# Minibinder design against a TetR family regulator

The target is a TetR family regulatory protein from Allokutzneria.

Target sequence: MPRQTQEQLTAEIVAIAGRLFGAQGYGATSVQQIADAMGYSKAAVLYHFPSKDTLLAAVLDEAASIINTIVDDAAARAGDDARRHAVQRYVDLALTRSELGSLLDISGRHAEVRALAEAGMRLRELLRADDSPEAGVRVDMALWGVMFTARVTAADHDTTRAAMVRAAMDLLKIKG

Starting binder: MKELIKIIEDVFSEQASFVKRFAEENGKDAKKAIEIFVDHFIFHLESLAKSKFSDEDLKEIRELAKKSAEKILDSQ

Every structure and binding outcome here is a computer prediction, and none has been measured.

## Along the two binder helices

Round 1 makes the binder changes L4S and A33H, and the result is predicted to bind more weakly than the start. In helix 1, L4 rests against target P133, while A33 in helix 2 only grazes target F148. The variant cannot be placed reliably, so its contacts are unknown. Serine may give up useful nonpolar surface, or histidine may crowd its site. The start remains the working design.

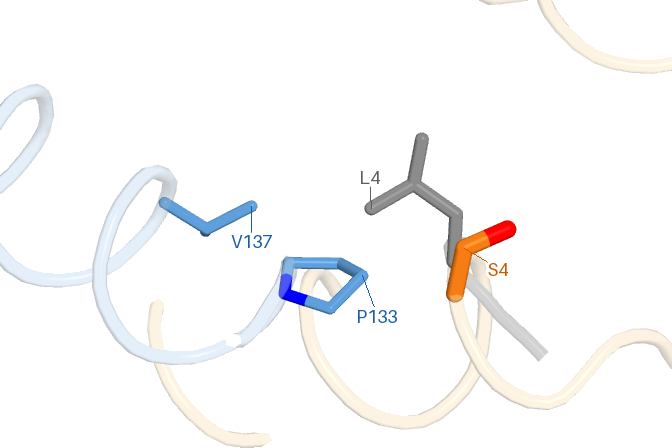
L4S beside target P133 and V137, with the old side chain gray, the new one orange and target residues blue. The close-ups each come from a single predicted structure, whose polar contacts are dashed; the text goes by what most predictions agree on, which may be fewer bonds.

Round 2 tries F22Y and F43Y, and predicted binding weakens. Binder F22 nestles among target T149, T153, T160 and A163, whereas F43 skims target D105 and R109. No dependable pose emerges. A hydroxyl could be costly to bury at position 22, but the pair does not isolate that effect. Both changes are dropped.

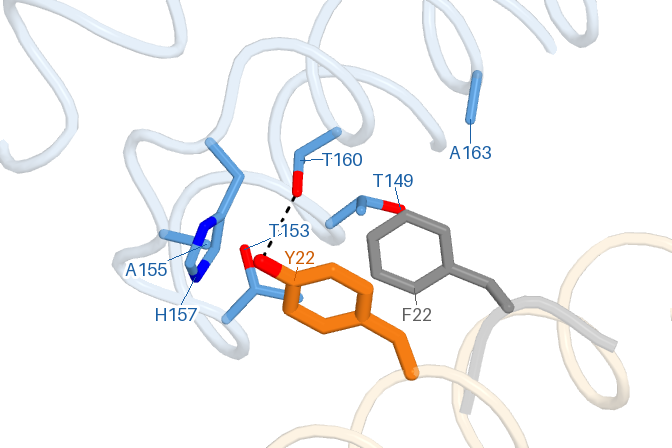
F22Y among target T149, T153, T160 and A163.

Round 3, V11A with H44N, is also predicted to bind more weakly and is set aside. Binder V11 lies against target V137, R138 and M141, and binder H44 against target W144. The new arrangement is uncertain, but both replacements are smaller and probably cover less of these residues.

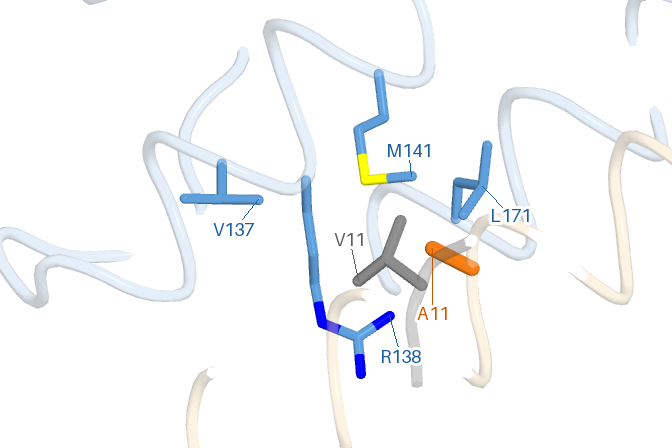
V11A with target V137, R138, M141 and L171.

Round 4 pairs V11I with N26L, again weakening predicted binding. Isoleucine adds bulk where valine already meets target V137, R138 and M141, and leucine replaces a polar helix 1 residue that has no stable partner. Without a trustworthy pose the cause stays open, and neither change is kept.

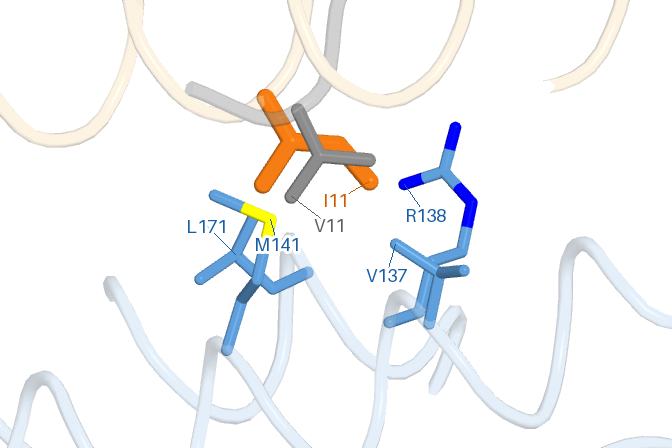
V11I near target V137, R138, M141 and L171.

Round 5 introduces I8V and K50L, and this variant is predicted to bind more tightly. Binder I8 leaned on target V137, while the shorter V8 meets target M141. Position 50, in helix 2, has no lasting contact before or after. Binder V11, V19 and F22 gain target L171, T149 and M164, respectively, although V11 and E14 lose target R138 and binder I36 loses target F148. Helix 1 may be settling better onto the nonpolar surface, but neither change can be credited alone. Both enter the working design.

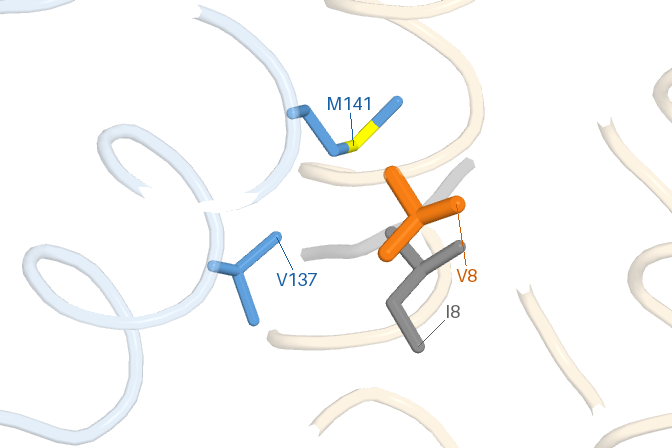
I8V next to target V137 and M141.

## Helix 2 beside target W144 and F148

Round 6 makes F37Y, which is predicted to bind more weakly than the working design. Either ring sits against target W144 and F148. Elsewhere some contacts form, including binder I36 with target F148, but binder V8 and V19 lose target M141 and T149. The hydroxyl may suit this nonpolar site poorly and nudge helix 1. F37 stays.

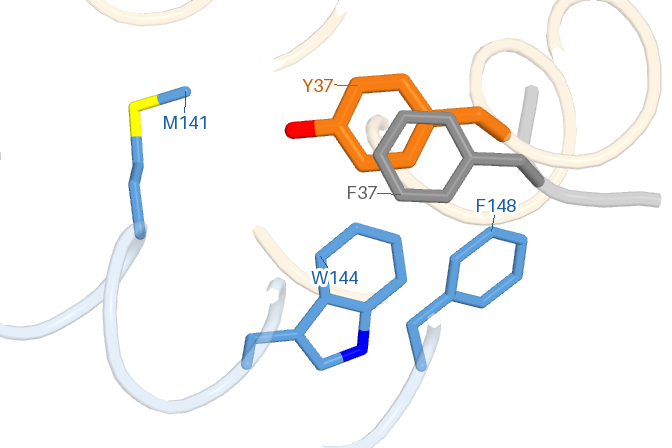
F37Y with target M141, W144 and F148.

Round 7, I36L, leaves predicted binding about the same. Binder I36 presses on target V152, while leucine only brushes V152 and F148. The site seems to tolerate either branching pattern, and the working design keeps isoleucine.

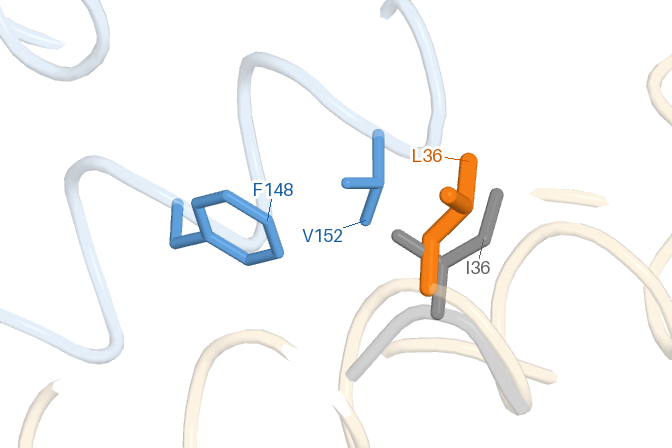
I36L beside target F148 and V152.

## Helix 1 and the connecting loop

Round 8 tests A23D, and the variant is predicted to bind far more weakly. Binder A23, late in helix 1, is just within reach of target T153. The aspartate version has no reliable placement. One possibility is that a carboxylate here loses water without finding a compensating partner. Alanine is retained.

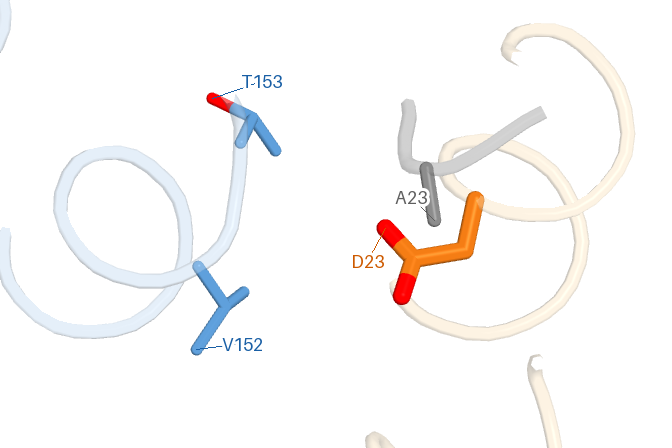
A23D near target V152 and T153.

Round 9 combines Q15N with L48I, and predicted binding becomes much weaker. Binder Q15 hydrogen bonds to the backbone of target M141, and L48 in helix 2 lightly touches target D140. The new contacts cannot be read with confidence. A shorter amide changes the reach of that bond, and isoleucine favors helices less than leucine, but the round cannot separate these effects. The pair is discarded.

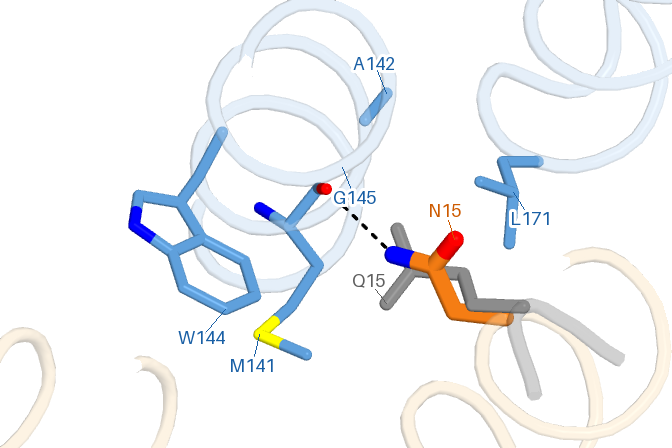
Q15N among target M141, A142, W144, G145 and L171.

Round 10, K28L, is predicted to bind far more weakly and is not kept. Binder K28 lies in the loop between the helices, grazing target T153 and A154, and the variant's pose is uncertain. Such faint contacts do not explain so large a loss.

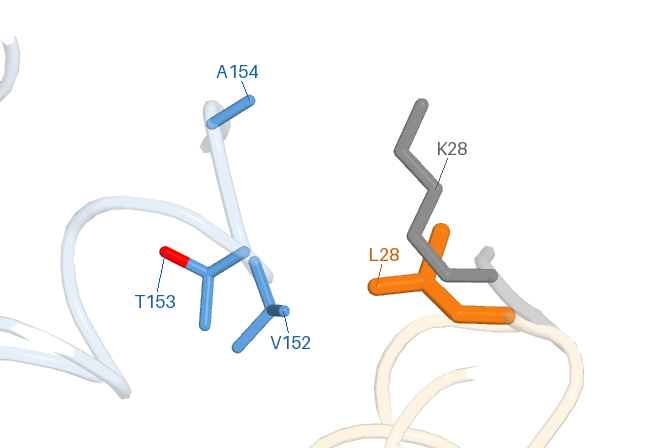
K28L beside target V152, T153 and A154.

Round 11 joins V11A to K28Y, with much weaker predicted binding. Binder V11 now rests on target M141 and L171, which alanine would probably cover less well, and tyrosine replaces the loop's charged lysine near target T153. No convincing complex results. Both positions have figured in earlier losses, so either could contribute, and both stay as they were.

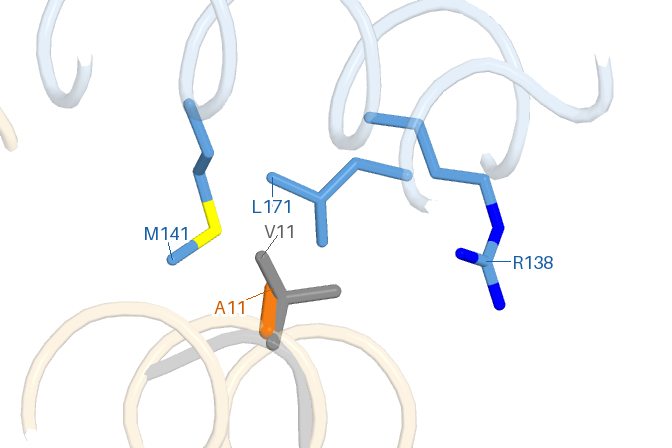
V11A laid onto the earlier design's pose, with target R138, M141 and L171.

Round 12 makes I7M, which is predicted to bind far more weakly. Binder I7 lies against target E134, and the methionine variant cannot be positioned with any certainty. A long, flexible side chain may fit here less well than one branched close to the backbone. The change is dropped.

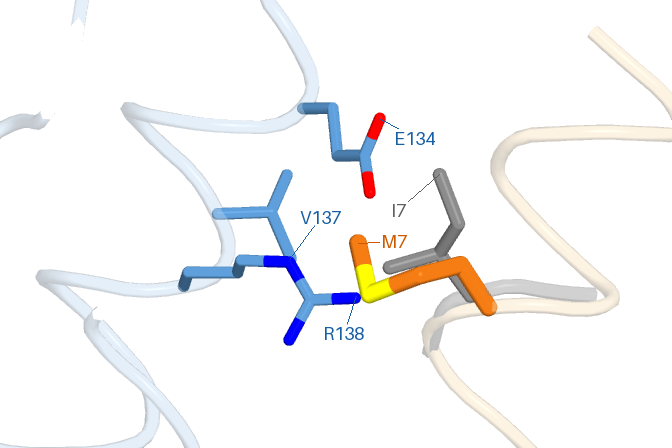
I7M with target E134, V137 and R138.

Round 13 combines I7T with Q15N, and the result is predicted to bind far more tightly. Threonine keeps isoleucine's contact with target E134. Binder N15 gives up the backbone hydrogen bond and lightly touches target M141, A142, G145, V146 and L171. Target R138 regains its contact with binder V11 and its salt bridge with binder E14. Against this, binder V11, V19 and F22 lose target L171, T149 and T153, respectively, and binder E3 approaches the like-charged target E134.

Threonine is branched like isoleucine but smaller and polar, which may suit an acidic neighbor. Since Q15N also appears in the large loss of round 9, the accompanying change evidently matters, though I7T is not tested alone. Both changes join the working design.

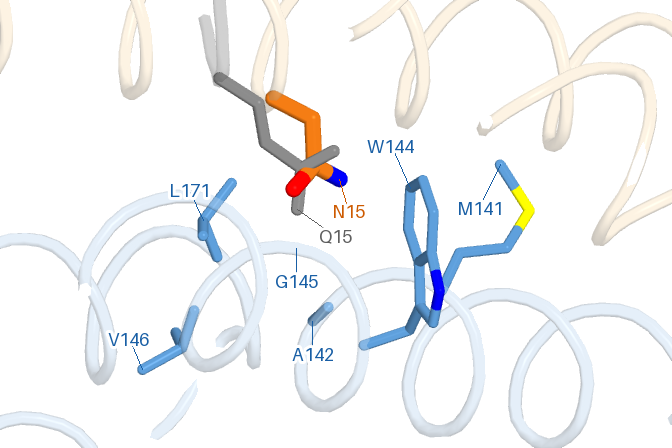
Q15N surrounded by target M141, A142, G145, V146 and L171.

Round 14 tries D10E and A23M, and the pair is predicted to bind more weakly. Binder D10 only skimmed target R138, whereas E10 forms a salt bridge with it. Binder M23 settles against target V152 and T153, where alanine hardly reached T153. However, binder N26 loses its contact with target A155 and its hydrogen bond to the D156 backbone, and binder K28 loses target T153. Methionine may displace the end of the helix and the loop, outweighing the local gains. Neither change is kept.

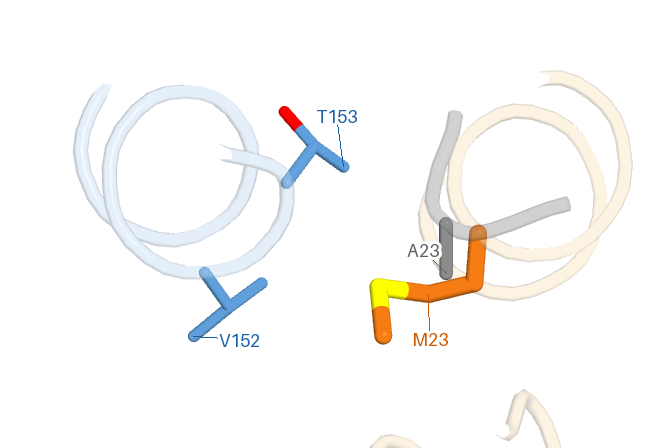
A23M next to target V152 and T153.

## Target W144 and the surrounding helices

Round 15 makes F37M, and predicted binding tightens. Methionine holds the same partners as phenylalanine, target W144 and F148. Binder N15 gains a hydrogen bond to the backbone of target M141, while binder N26 loses its bond to target D156. A flexible, nonpolar side chain may adapt to these two rings better than phenylalanine or tyrosine does. M37 is carried forward.

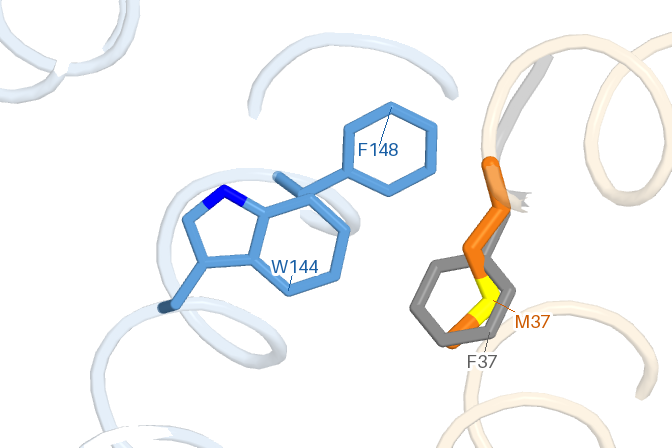
F37M beside target W144 and F148.

Round 16, H40W, is predicted to bind far more weakly. In helix 2, binder H40 lies against both target W144 and F148. Tryptophan keeps F148 but trades W144 for target R151, suggesting that the larger ring does not fit where histidine sits. H40 stays.

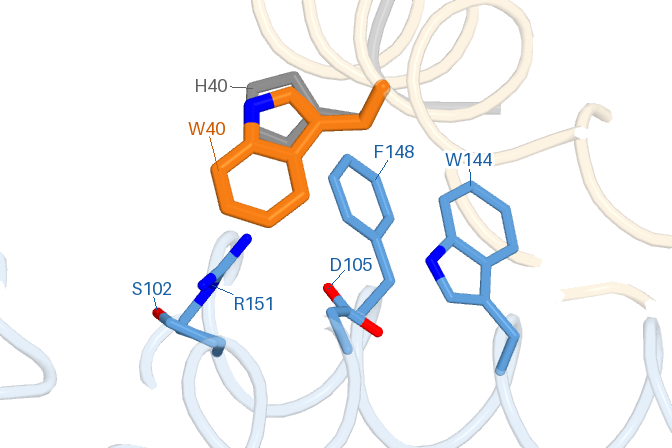
H40W with target D105, W144, F148 and R151.

Round 17 pairs A33G with S47M, and predicted binding is much weaker. Binder A33 grazed target F148 and V152, and glycine retains only the faint F148 contact. Binder S47 brushed target G108 and R109, while methionine rests more firmly on G108. These modest differences hardly account for the loss, though glycine may destabilize helix 2. Both changes are dropped.

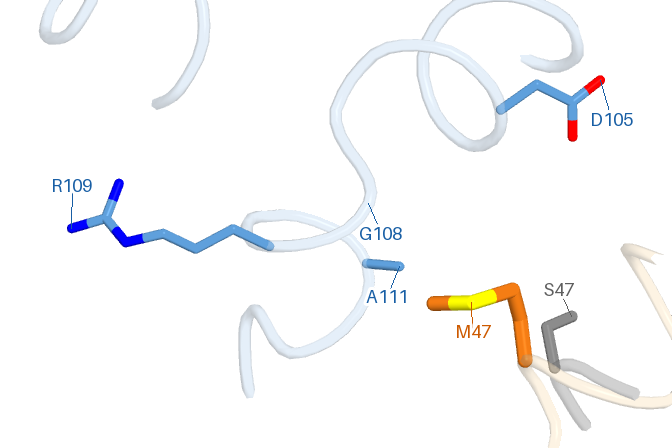
S47M near target D105, G108, R109 and A111.

Round 18 introduces N15F and F41N, and the variant is predicted to bind far more weakly. Binder F15 meets target G145 and L171, but its side chain cannot make asparagine's hydrogen bond to target M141. Binder F41 sat against target M141 and W144, which N41 scarcely reaches. The pose shifts: binder V8 moves from target M141 to V137, binder F12 picks up M141, and binder L4 and F18 lose target V137 and V146, respectively. Losing the hydrogen bond, the aromatic contact or both is the likely cause, and the working design stands.

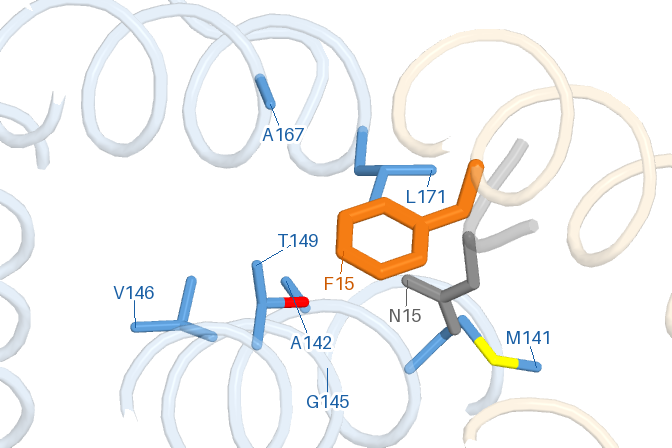
N15F among target M141, G145, V146 and L171.

## The whole interface

The best design is the one from round 15. It carries I7T, I8V, Q15N, F37M and K50L, has a confidently modelled interface, and is predicted to bind far more tightly than the start.

Final binder: MKELIKTVEDVFSENASFVKRFAEENGKDAKKAIEIMVDHFIFHLESLALSKFSDEDLKEIRELAKKSAEKILDSQ

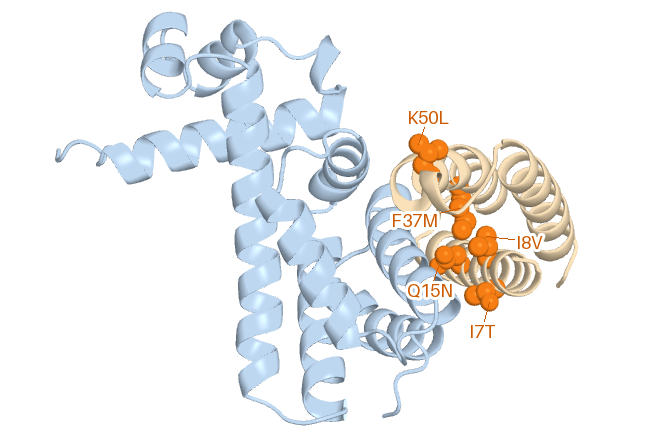
The final complex, with the target pale blue, the binder pale orange and side chains that differ from the start as orange spheres.

The predictions favor a nonpolar face on helix 1. Binder V8 and V11 cover target M141, binder F18 lies across target V146, T149, M164, A167 and L171, and binder F22 extends that coverage to target T160 and A163. Polar residues complete this helix: a small, branched T7 beside target E134, an amide at position 15 bonded to the target M141 backbone, and E14 in salt bridges with target R138 and K173. The support for T7 with N15, and for V8 with L50, applies to each pair together.

On helix 2, the predictions favor a flexible methionine at 37 and a modestly sized histidine at 40 against target W144 and F148, with binder F41 spanning target M141 and W144. Position 36 accepts isoleucine or leucine. Farther along, binder H44 hydrogen bonds to target D140, and binder E46 pairs with target R109.

The single changes to the binder that the predictions disfavor are methionine at 7, aspartate at 23, leucine at 28, tyrosine at 37 and tryptophan at 40. Paired changes also argue, less directly, against replacing V11, F22, A33 or F41. Larger side chains can add local contacts and still accompany weaker predicted binding, so the favored binder is one whose side chains let both helices lie together against target M141, W144 and F148.